# Mutating a minibinder against a Lachnoanaerobaculum PF11367 family protein

The target was a PF11367 family protein from Lachnoanaerobaculum.

Target sequence: MVTYADIIKEVNLILKREYPDIKRYGNDTVDNAVPPYFFVEVVPLGISRESKNILKKSCSVKITFVQKTIKQVEALNVIEHIFEVLGMTLDIGSRKLLVSDYSHEYIEDHGNIPQISFSLEWYESTEYHDGEKMMDISLKVERKE

Starting binder sequence: GNEEAIAILRQLKKQYPDYAGMVDEIISSIRKSDGSPEAFLAVSEQVIDFAMKVNLNMKILRRILRLLAQDVNQ

Modelled complex:
Amino acid sequence: MVTYADIIKEVNLILKREYPDIKRYGNDTVDNAVPPYFFVEVVPLGISRESKNILKKSCSVKITFVQKTIKQVEALNVIEHIFEVLGMTLDIGSRKLLVSDYSHEYIEDHGNIPQISFSLEWYESTEYHDGEKMMDISLKVERKE
Amino acid sequence: GNEEAIAILRQLKKQYPDYAGMVDEIISSIRKSDGSPEAFLAVSEQVIDFAMKVNLNMKILRRILRLLAQDVNQ
Repeated sequence: MVTYADIIKEVNLILKREYPDIKRYGNDTVDNAVPPYFFVEVVPLGISRESKNILKKSCSVKITFVQKTIKQVEALNVIEHIFEVLGMTLDIGSRKLLVSDYSHEYIEDHGNIPQISFSLEWYESTEYHDGEKMMDISLKVERKE
Repeated sequence: GNEEAIAILRQLKKQYPDYAGMVDEIISSIRKSDGSPEAFLAVSEQVIDFAMKVNLNMKILRRILRLLAQDVNQ
């Protein structure tokens, strides 16, 4: 079963491979980060039962690139390169998670911090005692749209 | 279900004749499926591989996968 932690780990591995000199931080570690760095977030979007034994899961991934010095061309090159590396799937072991809705925006008051966003979706089989435990929790957090 | 997914795949076979062999293998795997979640996950990987080759529209890809998921009987 693919977890949100597995997704964070794989995104961080891609960023480390492609940009070994740029540090990576998550929500728990970013408060003391010193540029340049990537800030990686995963936002669960939903889990739905597609049939008795099949769940469809989805999440959003956000990658914020905080530069030491604002350089527009550097930011654009990072955005394009990460898109090319991701392609249609994020591969975690033998599993392929579909990548969609890849976009970017500039955040913060002055519009100078690039943030990449994309969605992941994948299917899981339910466990022996069912996705009932997961479905009870997941139906409460499933988001519309 | 599976028959609706096969119908879409047959249309895609006509649209992408260079990949007709891949599409035929997917249809065969659907028909040989024992209806298990494991069989669905394996077939879904084949469908995704085809989608990557032809840069398939994501809405069509999602529809095929959803139709296949409907017939899982475990």

Every structure and binding outcome below was computed, and nothing was measured.

Mutant 1. The binder mutation p.Val72Thr added a hydroxyl to a loop residue that rested against target Ile54. Predicted affinity was essentially unchanged, and the starting design remained the baseline. Threonine kept the contact, probably because its branched shape resembles valine's.

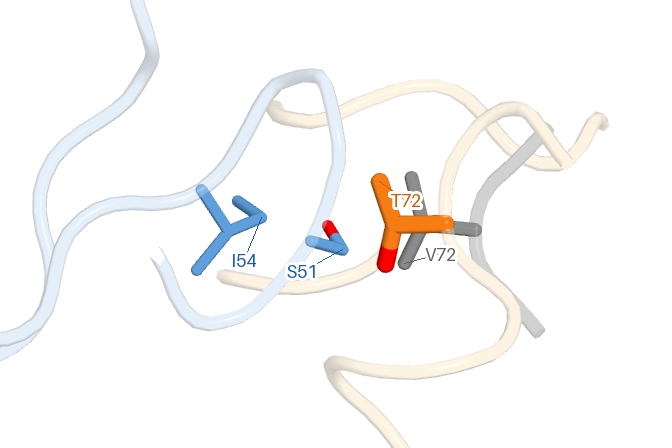
The p.Val72Thr site, with the old side chain in gray, the new one in orange, and target Ser51 and Ile54 in blue. Only one of the repeated predictions is pictured each time, with dashes for its possible hydrogen bonds; the description keeps to bonds found in a majority of the models.

Mutant 2. In helix 4, p.Arg62His replaced an arginine that hydrogen-bonded to target Ser100, formed a salt bridge with Glu121 and lay near the like-charged Lys56. The mutation was predicted to diminish binding greatly and was dropped. Histidine touched target Leu98 and hydrogen-bonded to Glu121, but its short, rigid ring may have fitted poorly.

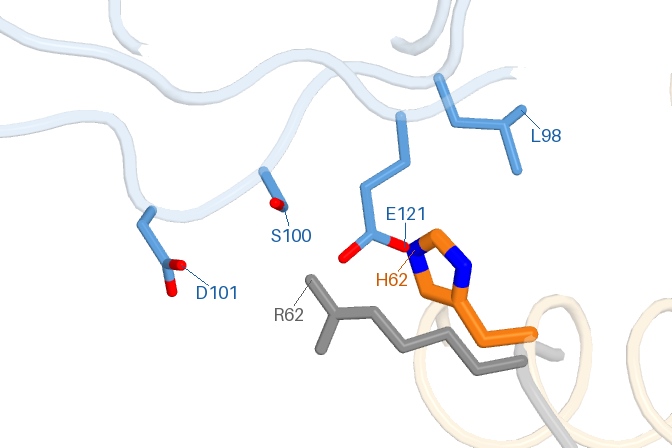
The p.Arg62His site with target Leu98, Ser100, Asp101 and Glu121.

Mutant 3. The loop mutation p.Leu56Ser removed a leucine that only grazed target Met88. By the model, this mutant was less likely to bind, so leucine stayed. Serine grazed the same residue, leaving the loss unexplained by contacts.

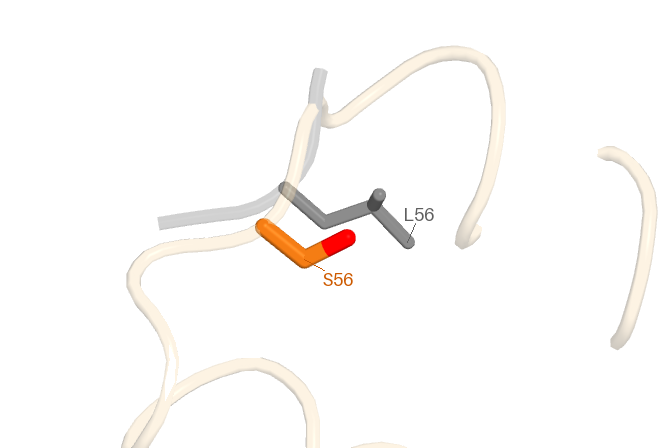
The p.Leu56Ser site, with no target residue near enough to show.

Mutant 4. With p.Leu61Phe, an aromatic ring replaced a helix 4 leucine that lay against target Leu98. Predicted affinity was far lower, and the baseline stood. The binder could not be placed reliably, so the new contacts were unknown; the ring may have been too bulky.

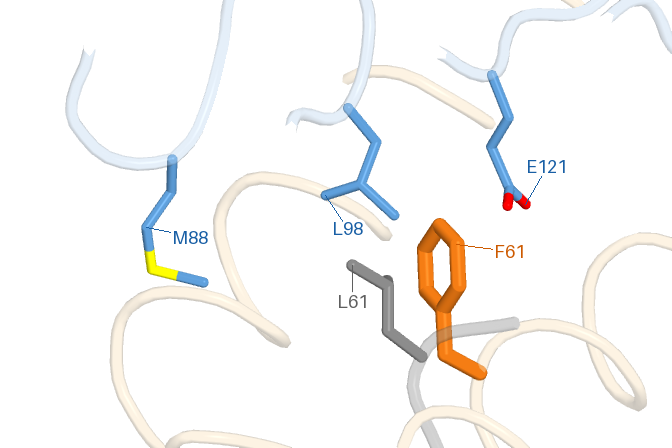
The p.Leu61Phe site with target Met88, Leu98 and Glu121.

Mutant 5. In helix 3, p.Phe40Leu removed a ring that contacted target Ile54 and Tyr123. This was expected to hurt binding severely and was not kept. Leucine reached only Ile54, suggesting that the ring's contact with the tyrosine mattered.

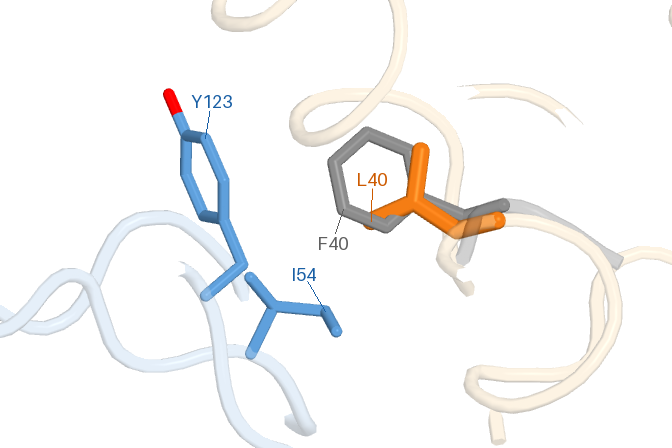
The p.Phe40Leu site with target Ile54 and Tyr123.

Mutant 6. The mutation p.Met52Lys put a positive charge in helix 3, where methionine had leaned on target Met88. Predicted affinity was higher, and this became the baseline. Lysine kept that contact, touched and hydrogen-bonded to target Thr89, and formed a salt bridge with Asp91. Its hydrocarbon stem probably stood in for methionine while its amine reached polar partners.

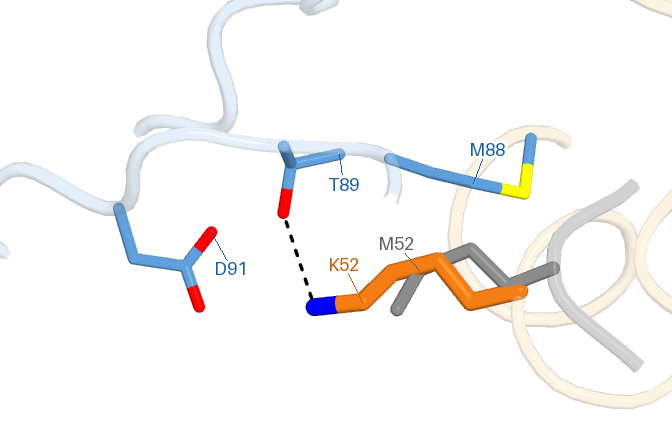
The p.Met52Lys site with target Met88, Thr89 and Asp91.

Mutant 7. With p.Arg62Gln, a neutral amide replaced the arginine that bonded to target Ser100 and Glu121 near Lys56. The mutation was predicted to boost binding and joined the baseline. Glutamine still touched Glu121, without the salt bridge or the Ser100 hydrogen bond. Binder Met58 gained contact with target Met88, and binder Arg66 and Ala69 with target Tyr123, while binder Glu45 and Lys52 lost some packing. Relief of repulsion from Lys56 may have helped, but histidine should have offered that too, so glutamine's slimmer, flexible shape probably mattered.

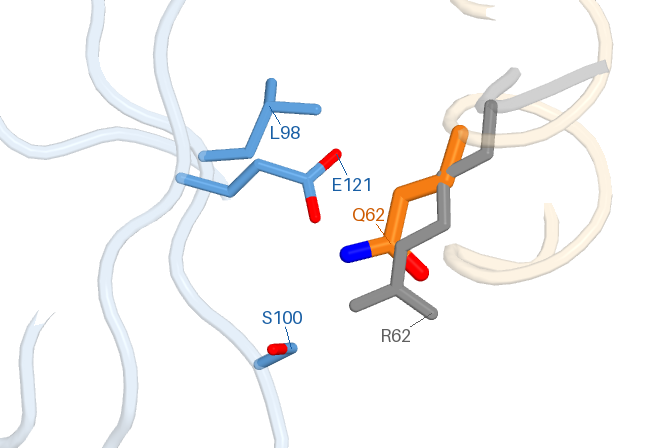
The p.Arg62Gln site with target Leu98, Ser100 and Glu121.

Mutant 8. Near the binder's C terminus, p.Asn73His altered a loop residue that brushed target Asn53. Predicted binding hardly moved, and asparagine stayed. Histidine found no lasting partner, consistent with a peripheral position.

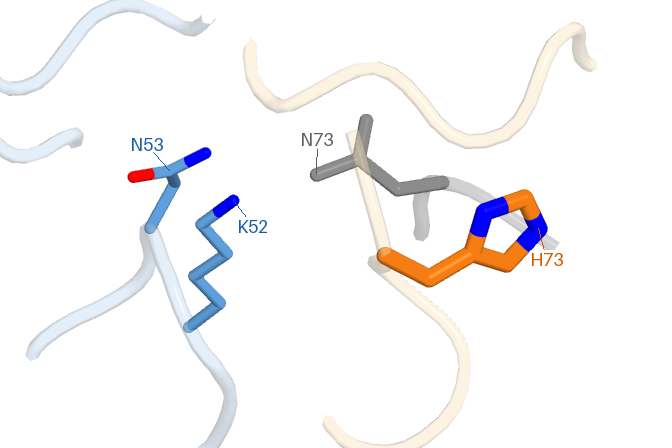
The p.Asn73His site with target Lys52 and Asn53.

Mutant 9. The mutation p.Lys52Ala shortened the helix 3 residue that now touched target Met88 and hydrogen-bonded to Thr89. The model rated this mutant far less likely to bind, so lysine was retained. Alanine scarcely reached Met88 and lost the hydrogen bond, and binder Arg66 lost its backbone hydrogen bond with target Tyr123. Taken with methionine's result, this suggested that both length and a polar tip counted.

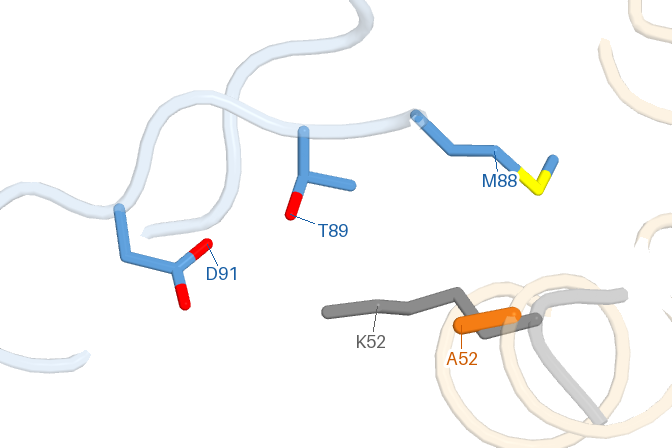
The p.Lys52Ala site with target Met88, Thr89 and Asp91.

Mutant 10. In helix 3, p.Leu41Phe enlarged a residue that sat against target Tyr123. It was expected to help binding and was carried forward. Phenylalanine kept that contact and also reached target Ile54, Arg95, Glu124 and Ser125. Binder Glu45 and Lys52 regained packing against target Lys96 and Thr89, respectively, although the two lysines now lay close together. The broad ring probably covered surface that leucine had left open.

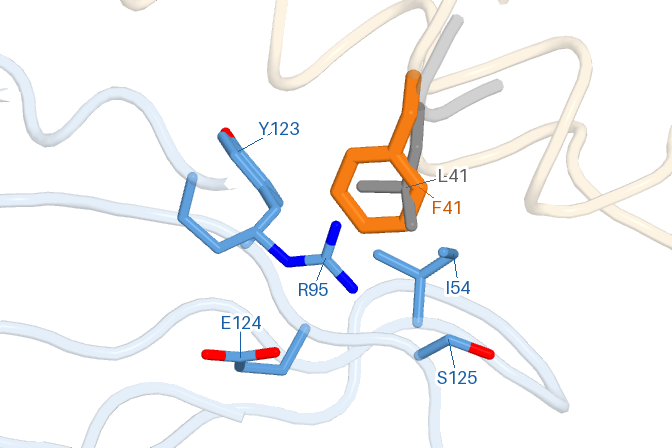
The p.Leu41Phe site with target Ile54, Arg95, Tyr123, Glu124 and Ser125.

Mutant 11. The mutation p.Asn55Asp placed a negative charge on a loop residue at the edge of target Met88. Predicted affinity stayed about level, and the baseline held. Aspartate's contact was equally faint, so its charge probably had little to act on.

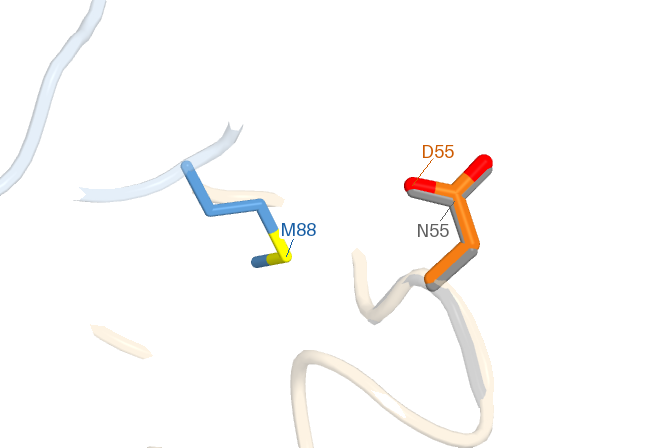
The p.Asn55Asp site with target Met88.

Mutant 12. In helix 4, p.Met58Glu replaced a methionine lying across target Met88, Leu98 and Ser100. By the model, binding was about as likely as before, and methionine stayed. Glutamate kept the Ser100 contact and hydrogen-bonded to the backbone of target Asp101, while binder Gln62 gained a hydrogen bond to Ser100. These gains may have been offset by lost hydrophobic contact and repulsion from Asp101.

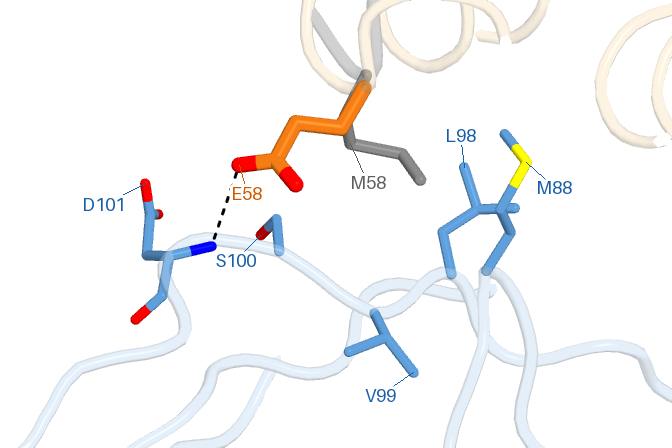
The p.Met58Glu site with target Met88, Leu98, Ser100 and Asp101.

Mutant 13. With p.Ala51Ile, a branched side chain replaced a helix 3 alanine that scarcely met target Met88. Predicted affinity was lower, and the mutation was discarded. Isoleucine made no firmer contact. Binder Pro37 reached target Ser125 and binder Lys52 no longer lay near target Lys96, but binder Arg66 lost its packing against target Glu50. The added bulk may have shifted the helices.

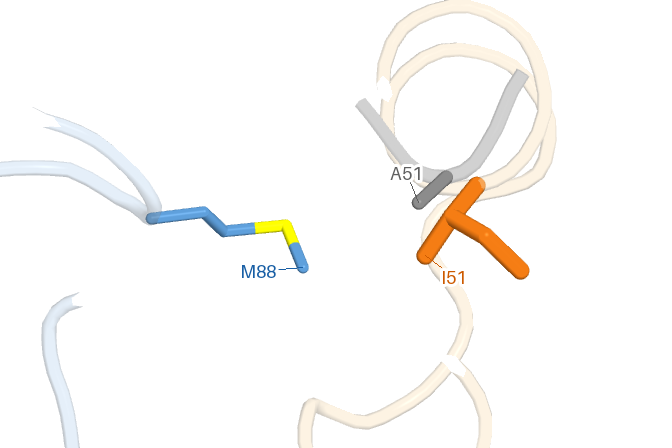
The p.Ala51Ile site with target Met88.

Mutant 14. The mutation p.Ala69Gln lengthened a helix 4 residue that nestled against target Glu50 and Tyr123 and made a backbone hydrogen bond with Ser51. It was predicted to diminish binding sharply, so alanine remained. Glutamine touched Glu50 and Tyr123 but lost the hydrogen bond, and binder Met58, Leu65 and Arg66 lost packing against target Ser100, Tyr123 and Glu50, respectively. The longer side chain probably pushed helix 4 away.

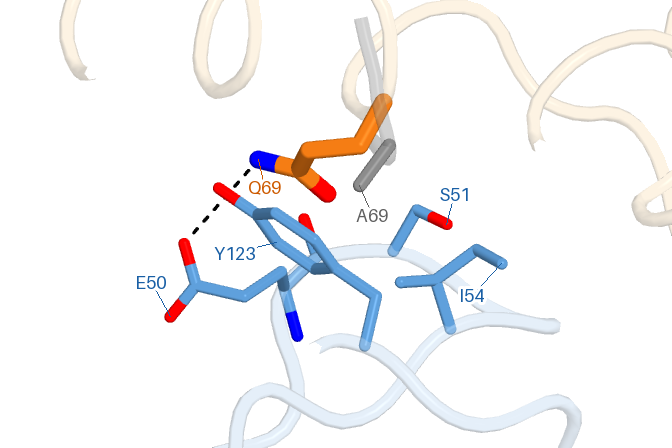
The p.Ala69Gln site with target Glu50, Ser51, Ile54 and Tyr123.

Mutant 15. In helix 3, p.Phe41Tyr added a hydroxyl to the ring that contacted target Ile54, Arg95 and Tyr123 through Ser125. Predicted affinity was similar, and phenylalanine was kept. Tyrosine lay against Arg95 and Tyr123 and hydrogen-bonded to Arg95 and the backbone of Tyr123 and Ser125. The new bonds apparently balanced the ring's reduced packing.

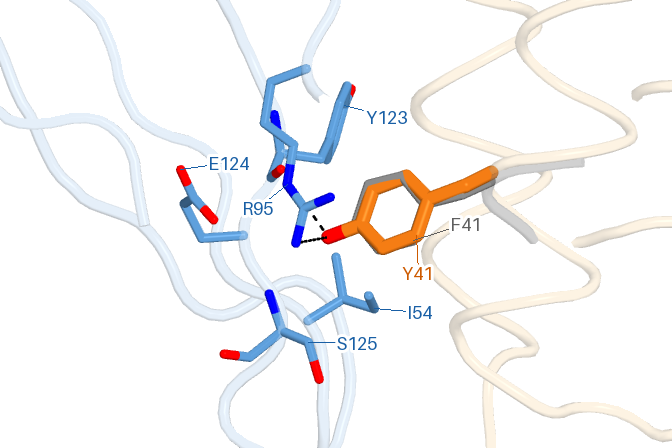
The p.Phe41Tyr site with target Ile54, Arg95, Tyr123, Glu124 and Ser125.

Mutant 16. The mutation p.Gln70Ile replaced a polar helix 4 residue that lightly touched target Glu50 and Ser51. This was expected to hurt binding and was left out. Isoleucine remained at the margin, while binder Phe41 and Arg66 lost packing against target Arg95 and Glu50, respectively. A branched hydrophobic residue may have suited this polar edge poorly.

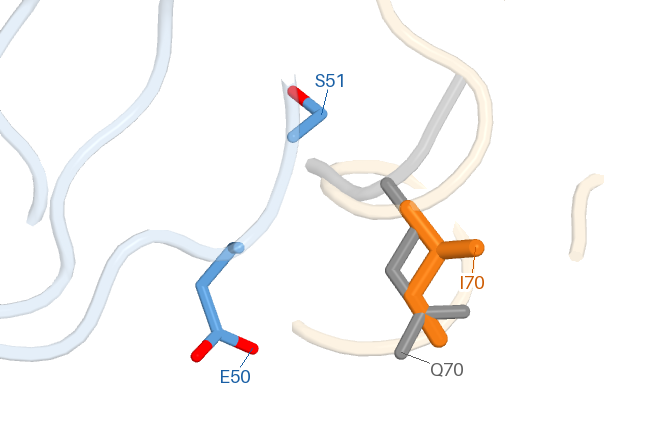
The p.Gln70Ile site with target Glu50 and Ser51.

Mutant 17. In the terminal loop, p.Val72Met replaced the valine that touched target Ile54 and now made a backbone hydrogen bond with Ser51. Predicted binding was little changed, and valine stayed. Methionine only skimmed both residues, but binder Gln70 gained packing and a hydrogen bond with target Glu50, perhaps compensating.

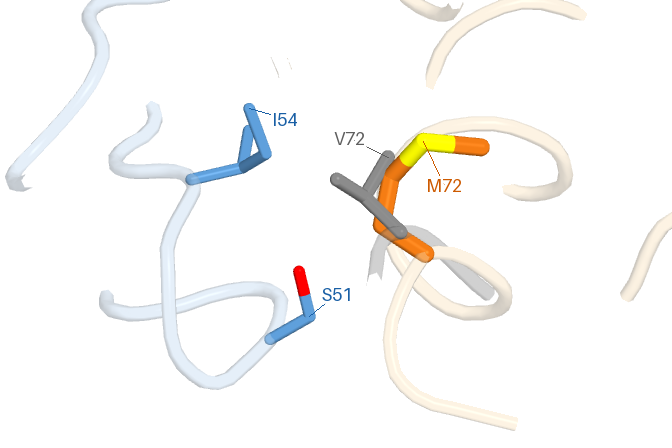
The p.Val72Met site with target Ser51 and Ile54.

The best design carried p.Met52Lys + p.Arg62Gln + p.Leu41Phe. Its predicted affinity was far higher than the starting design's, and its interface was modelled with confidence.

Final binder sequence: GNEEAIAILRQLKKQYPDYAGMVDEIISSIRKSDGSPEAFFAVSEQVIDFAKKVNLNMKILQRILRLLAQDVNQ

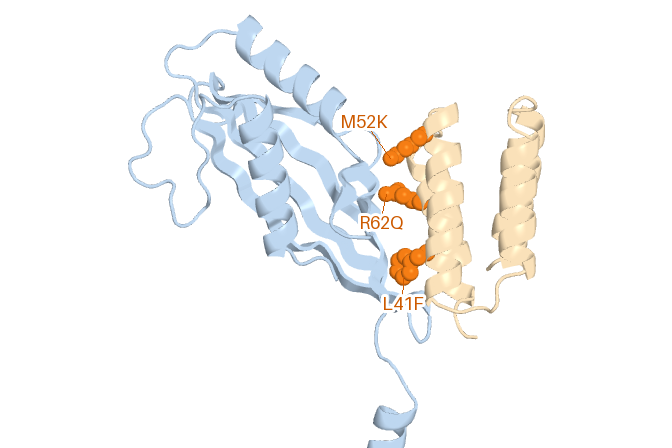
The final complex, with the target in pale blue, the binder in pale orange and the side chains of p.Met52Lys + p.Arg62Gln + p.Leu41Phe as orange spheres.

Overall, the predictions favored a binder whose helices 3 and 4 covered target Ile54, Tyr123, Leu98 and Met88. On the binder, they favored aromatic rings at positions 40 and 41, a long side chain with a polar tip such as lysine at 52, leucine at 61, a flexible neutral amide at 62 and a small residue at 69. Binder Glu45, Ile48, Leu65 and Arg66 also lined the interface but were never varied, while positions 55, 58, 72 and 73 tolerated the substitutions tried. The changes to avoid most, by the model, were shrinking binder residues 40 or 52, enlarging 61 or 69, and placing histidine at 62. Serine at 56 and isoleucine at 51 or 70 also lowered predicted affinity, despite making little contact with the target.